Engineer: A phenylalanine on a strand, flanked by an arginine and an isoleucine, marks this site on a glutaredoxin domain-containing protein from Gammaproteobacteria.

The target is: MSDITIYSRTPCGYCSLAKRLLKDRGLAFHEVDLTTQSNIERELVTRTGQRTVPQIFIGDRFIGGYTELALLIRDGRLTSMLAG

The starting nanobody is: QVQLVESGGGSVQAGGSLRLSCAASGTTVSHLNMGWFRQAPGKEREGVAALNTIRDEPYYADSVKGRFTVSLDNAKNTVYLQMNSLKPEDTALYYCAAADYFSRRPFDEDRYKYWGQGTQVTVSA

Here is the predicted structure of the unmutated complex.
């Protein structure tokens, strides 16, 4: 079992689109809104090397942002990555 | 357990070509960020090529751009490095590596969790 985590800000169009993609497929996710969480944001940027949002994880695995999520869904690969 | 096994190394004259292979077992290469690194005698190991398998995007070191091509064969669970127009300065031990971390820094060695033992490439003048 692997959990999906989305690191987001408000407002953020691509964050909303990423969450919508997951909701449309009935997939649960944990959201961490960075707008009010500056210490978590600093830790995330150190971890991934990126300041942009959304930042999407499957377990500890950093997948990228909206584009990467959309590609995994389009190509039918998201389910297998969640399983393993 | 994950294993990466390189093959295809050898000796070639300058201007020649070689294709390196990295066969994976215990994992699916299209679920990983795949990279090729090399270490020449007396030098630090450096990134050569990488493939973001989610985006299908290759990255190349400036020293090899236009001469080397990274590619993936899903059916064989194998990553290739096609090396054309080889130069003596390409002489090195070449490593295949894999990361389950898709970041914008494809040559950050600390992100690569799995490594092969390396295959020697020797380019003579």
């Amino acid at each position: 079992m692997s959990d999906i985590t989305i690191y987001s800000r408000t407002p953020c169009g691509y964050c909303s689109l990423a969450k919508r993609l997951l909701k449309d497929r009935g997939l649960a996710f944990h959201e961490v809104d960075l707008t009010t969480q500056s210490n978590i944001e600093r830790e995330l940027v150190t971890r991934t090397g990126q300041r942009t949002v959304p930042q999407i994880f499957i377990g500890d695995r950093f997948i990228g942002g909206y584009t990467e999520l959309a590609l995994l869904i389009r190509d039918g690969r998201l389910t297998s990555m969640l399983a393993g | 357990q994950v294993q990466l096994v390189e093959s295809g190394g050898g000796s070639v004259q300058a201007g020649g070509s070689l294709r390196l292979s990295c066969a994976a077992s215990g994992t699916t290469v299209s679920h990983l960020n795949m990279g090729w690194f090399r270490q020449a005698p007396g030098k630090e190991r450096e990134g050569v090529a990488a493939l973001n398998t989610i985006r299908d995007e290759p990255y190349y070191a400036d020293s090899v751009k236009g001469r080397f091509t990274v590619s993936l064969d899903n059916a064989k669970n194998t990553v290739y490095l096609q090396m054309n127009s080889l130069k003596p300065e390409d002489t090195a031990l070449y490593y295949c590596a894999a990361a389950d971390y898709f970041s914008r820094r494809p040559f950050d060695e600390d992100r690569y969790k799995y490594w092969g033992q390396g295959t020697q490439v020797t380019v003579s003048a």

Analyst: That residue is the target's Phe62, numbering each chain sequentially rather than by antibody convention. Every structure and binding outcome here comes from computation, not experiment. Each trial modifies the template, meaning the best design so far.

Engineer: Estimate whether p.Met34Trp with p.Asp108Ser improves, impairs, or maintains binding.

Analyst: Likely impairs, severely, so the starting design remains the template. Neither original residue steadily touches the target, and the variant has no reliable pose, so contacts don't explain the loss.

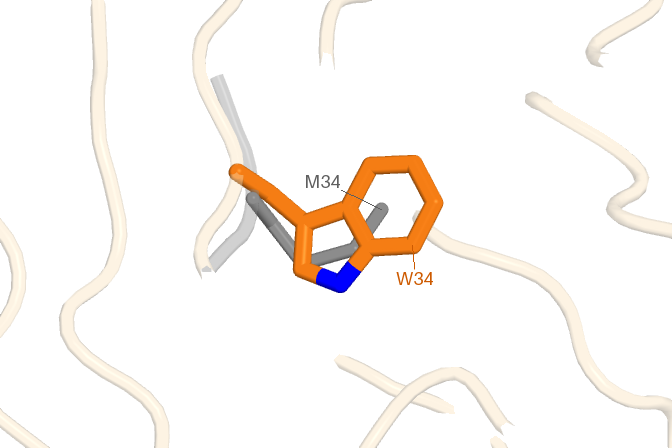
Close-up of p.Met34Trp, old side chain gray and new orange, with no target residue (otherwise blue) near enough to draw. Each close-up shows one of several predicted models, with close polar atoms joined by dashes; the text counts only contacts that most of the models share.

Engineer: Do p.Tyr101Ser and p.Ser103Gly confer improved recognition?

Analyst: Yes, predicted recognition improves, and both enter the template. In CDR3, Tyr101 rests against target Phe62, whereas Ser101 only grazes it. Gly103 brushes target Thr48, as serine does, and also Phe62. Binder His31 gains a backbone hydrogen bond to target Arg61. Smaller side chains may let the loop settle, though neither replacement earns separate credit.

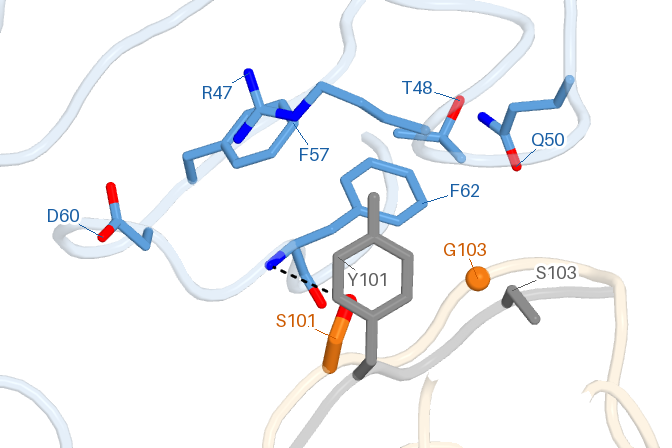
p.Tyr101Ser and p.Ser103Gly beside target Thr48, Asp60 and Phe62.

Engineer: Up, down, or flat: binding after p.Asp100Phe and p.Arg104Ile?

Analyst: Down, by prediction, so the template stays. Phe100 still touches target Arg61 but lacks aspartate's backbone hydrogen bond and complementary charge. Ile104 gives up arginine's hydrogen bond and packing with target Gln50. Binder Ile54 also loses its backbone bond to target Arg77. Either replacement could be responsible.

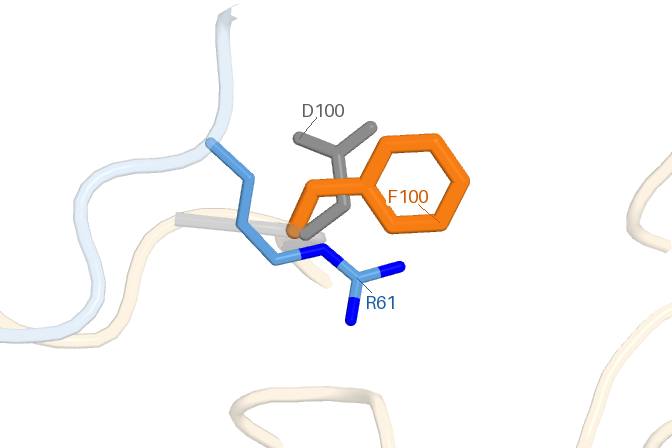
p.Asp100Phe beside target Arg61.

Engineer: In the model, do p.Arg55Ile and p.Asp100Gln tighten or loosen the complex?

Analyst: They loosen the modelled complex greatly and are dropped. In the template, CDR2's Arg55 forms a salt bridge with target Glu68, while Asp100 lies against target Arg61. The variant cannot be placed confidently, perhaps because both complementary charges disappear.

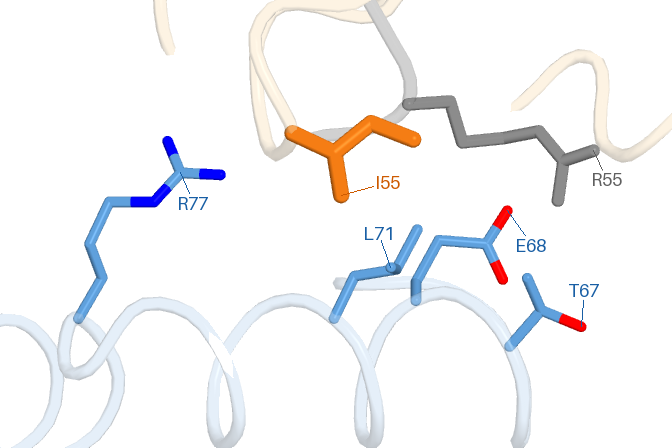
p.Arg55Ile near target Thr67, Glu68 and Leu71.

Engineer: Does p.Arg105Lys improve, impair, or maintain binding?

Analyst: Likely maintains, and the template keeps arginine. Arg105, in CDR3, hydrogen-bonds to the backbone of target Thr46. Lysine keeps the charge without any steady contact, suggesting that this bond is dispensable.

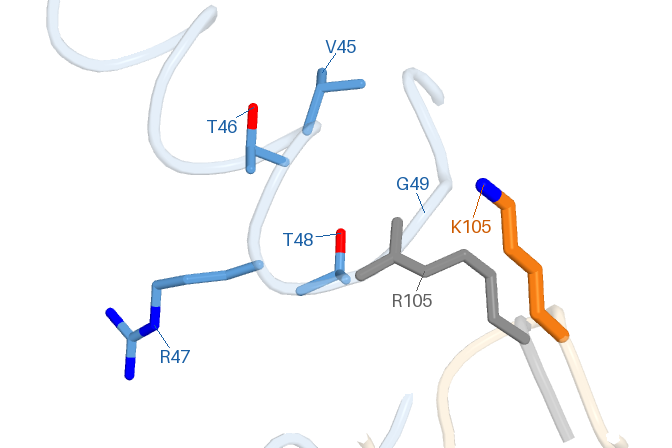
p.Arg105Lys beside target Val45 through Gly49.

Engineer: Do p.Ser101Gly and p.Phe102Gly improve recognition?

Analyst: No, predicted recognition worsens sharply, and neither is kept. Binder Phe102 pairs backbone to backbone with target Phe62 and leans on Ile63. Gly101 takes over that hydrogen bond, but Gly102 merely skims the surface. Losing the ring's packing or making the loop too flexible could explain the drop.

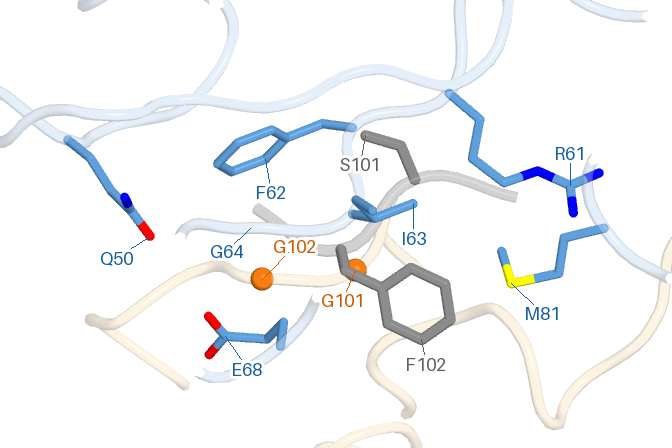
p.Ser101Gly and p.Phe102Gly along target Arg61, Phe62 and Ile63.

Engineer: Up, down, or flat after p.Thr53Trp?

Analyst: Predicted binding goes far down, so threonine stays. This CDR2 residue makes a backbone hydrogen bond to target Arg77. Tryptophan yields no dependable pose, and its large ring may simply not fit.

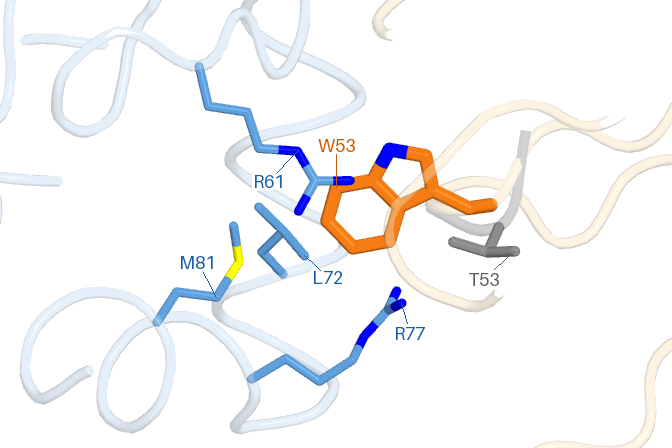
p.Thr53Trp near target Leu72, Arg77 and Met81.

Engineer: Do p.Thr53Glu and p.Gly103Ser tighten or loosen the complex?

Analyst: They loosen it markedly in the model, and the template stands. No trustworthy pose shows what becomes of Thr53's bond to target Arg77 or Gly103's light contacts. The starting design tolerates Ser103, so suspicion falls on the longer, charged Glu53, without proof.

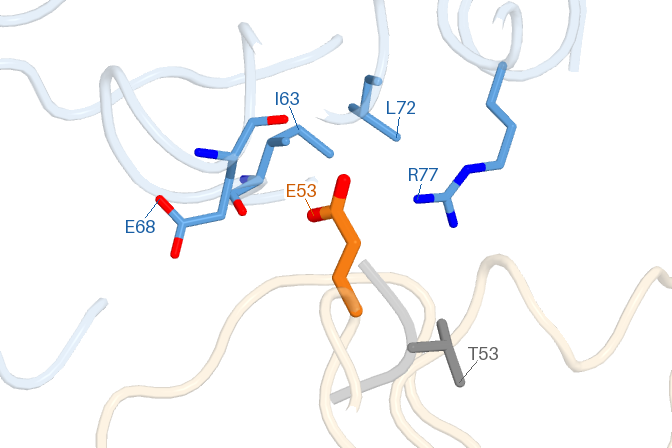
p.Thr53Glu laid onto the earlier design's pose, near target Glu68, Leu72 and Arg77.

Engineer: What is your estimate for p.Ser101Lys with p.Arg105His?

Analyst: They likely impair binding severely, and both are discarded. The template's light touch on target Phe62 and bond to Thr46 cannot be followed, since the variant's placement is uncertain. Lysine might be unwelcome near target Arg61, and histidine largely gives up the charge at 105, but these effects aren't separated.

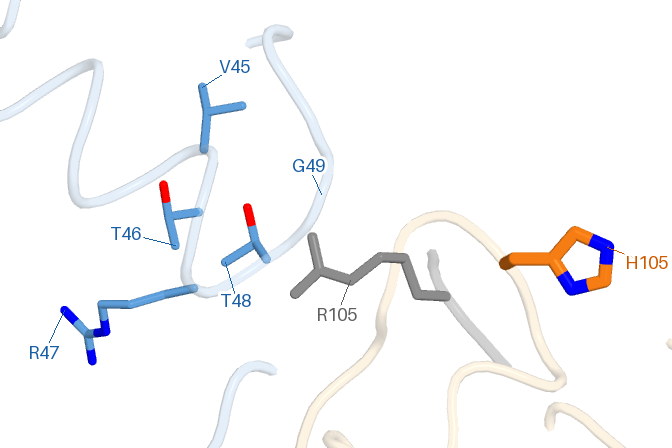
p.Arg105His beside target Thr46, Arg47 and Thr48.

Engineer: Do p.His31Leu and p.Glu109Ala confer improved recognition?

Analyst: Yes, computed recognition improves, and both join the template. In CDR1, Leu31 loses histidine's hydrogen bond to target Ser80, but keeps the Arg61 backbone bond and extends its packing from Ser80 and Met81 to Arg77. Leucine plausibly suits the methionine and arginine's hydrocarbon stem. Binder Ser101 and Arg104 also settle against target Phe62 and Gly49, respectively. Position 109 has no steady contact either way, yet may contribute.

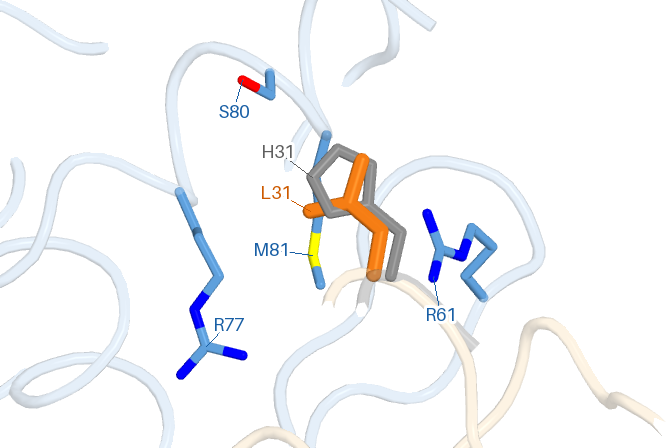
p.His31Leu among target Arg61, Arg77, Ser80 and Met81.

Engineer: Up, down, or flat: binding after p.Arg111Tyr?

Analyst: Up, by prediction, and the template takes Tyr111. This CDR3 position trades a hydrogen bond to target Arg47's backbone for glancing contact with Arg47 and Phe62. Meanwhile, binder Arg104 gains a salt bridge to target Glu68, so the benefit may be indirect.

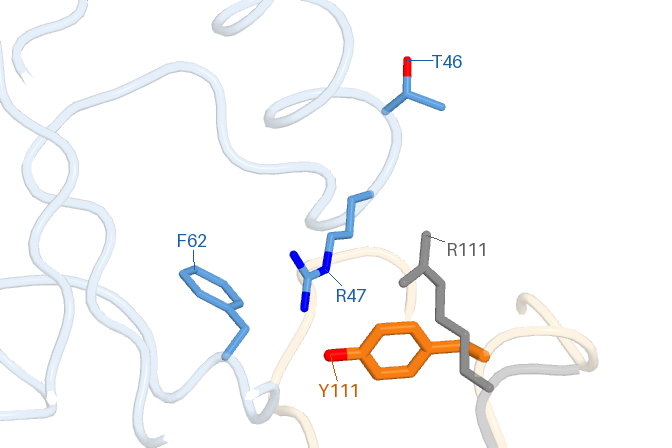
p.Arg111Tyr near target Thr46, Arg47 and Phe62.

Engineer: Does p.Arg105Asp tighten or loosen the complex?

Analyst: It loosens the modelled complex, so arginine remains. The bond to target Thr46 disappears, as do binder Arg104's links to Gln50 and Glu68 through a hydrogen bond and a salt bridge. Binder Phe102 also leaves target Met81. Since lysine sheds the Thr46 bond harmlessly, charge reversal is the likelier cause.

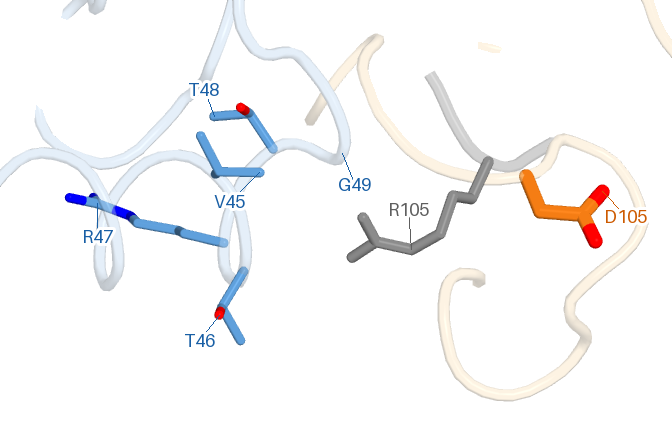
p.Arg105Asp beside target Val45 through Gly49.

Engineer: Estimate the effect of p.Arg55Asp with p.Arg104Ser.

Analyst: They likely impair binding greatly, leaving the template unchanged. Both arginines form salt bridges with target Glu68, and Arg104 also holds target Thr48 through Gln50. No convincing pose emerges without them. Aspartate may add repulsion from Glu68 to the loss of both bridges.

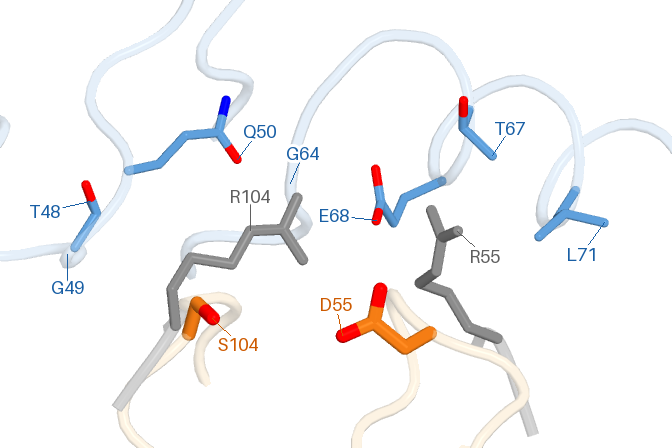
p.Arg55Asp and p.Arg104Ser laid onto the earlier design's pose, near target Gln50 and Glu68.

Engineer: Do p.Ile54Pro and p.Tyr111Arg improve recognition?

Analyst: No, predicted recognition is far worse, and neither carries forward. Binder Ile54 nestles among target Ile63, Glu68, Leu71, Leu72 and Met81, with a backbone bond to Arg77, while Tyr111 makes only faint contact. The variant has no reliable placement. Earlier templates tolerate Arg111, which points tentatively to proline disturbing CDR2's shape and packing.

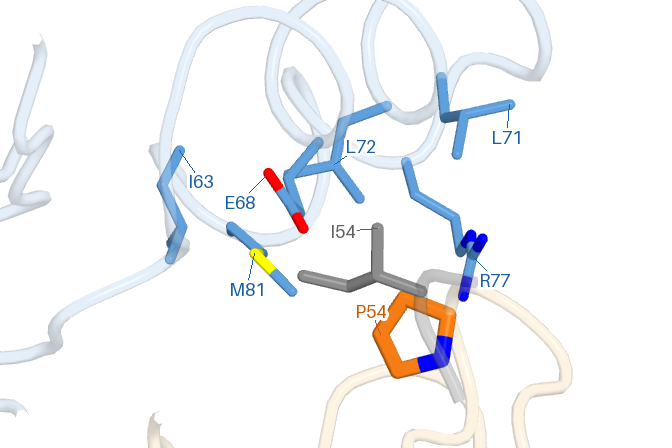
p.Ile54Pro laid onto the earlier design's pose, among target Ile63, Leu71, Leu72 and Met81.

Engineer: Up, down, or flat after p.Ser101Ile?

Analyst: Far down in predicted binding, so serine stays. Both residues touch target Phe62, but isoleucine lacks the hydroxyl that now bonds to its backbone. Although binder Asp100 gains a backbone bond there, Leu31 loses packing with target Arg77 and Ser80, and Ile54 with Leu71. A small polar residue seems to seat the interface better.

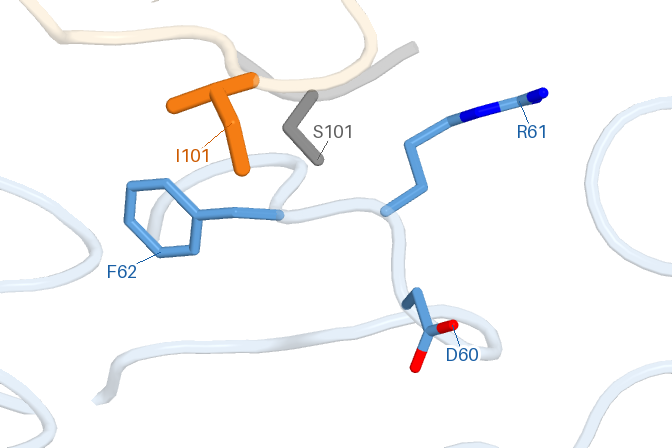
p.Ser101Ile beside target Asp60, Arg61 and Phe62.

Engineer: In the model, does p.Phe102Tyr tighten or loosen the complex?

Analyst: It loosens the predicted complex greatly and is not kept. Tyr102 retains the backbone pairing with target Phe62 and adds a hydrogen bond to Glu68, but leaves Met81, and the pose shifts. CDR1 makes new contacts while losing the backbone bonds from Ser30 to target Arg77 and from Leu31 to target Arg61. Accommodating the hydroxyl apparently costs more than its bond returns.

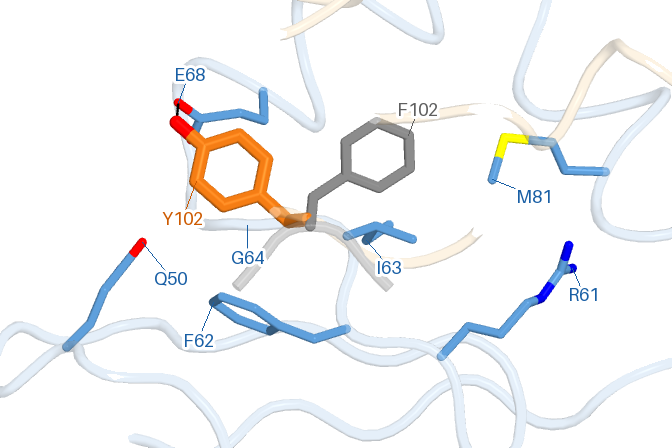
p.Phe102Tyr among target Phe62, Ile63, Glu68 and Met81.

Engineer: Which design is best overall?

Analyst: The one carrying p.His31Leu, p.Tyr101Ser, p.Ser103Gly, p.Glu109Ala and p.Arg111Tyr. It is predicted to bind far better than the start, with a confidently modelled interface.

Its sequence is: QVQLVESGGGSVQAGGSLRLSCAASGTTVSLLNMGWFRQAPGKEREGVAALNTIRDEPYYADSVKGRFTVSLDNAKNTVYLQMNSLKPEDTALYYCAAADSFGRRPFDADYYKYWGQGTQVTVSA

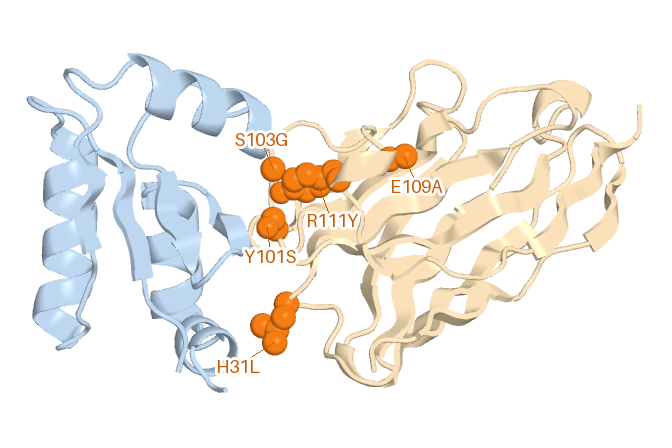
The final complex, target pale blue and binder pale orange, with side chains that differ from the start as orange spheres.

Engineer: What does this target want from a binder?

Analyst: The predictions favor nonpolar side chains at binder positions 31, 54 and 102, here leucine, isoleucine and phenylalanine, over the patch around target Ile63 and Met81. They favor Asp100 beside target Arg61, and a small, hydrogen-bonding Ser101 along Phe62, with Gly103 nearby. Binder Arg55 and Arg104 complement target Glu68, while Ser30, Thr53 and Ile54 hold target Arg77 through backbone bonds. Position 105 does best with a positive charge, and 111 prefers tyrosine to arginine.

They disfavor bulk at 53 or 101, a hydroxyl on the ring at 102, and an acid at 105. Paired replacements also caution against proline at 54, glycines at 101 and 102, and removing the arginines that face target Glu68.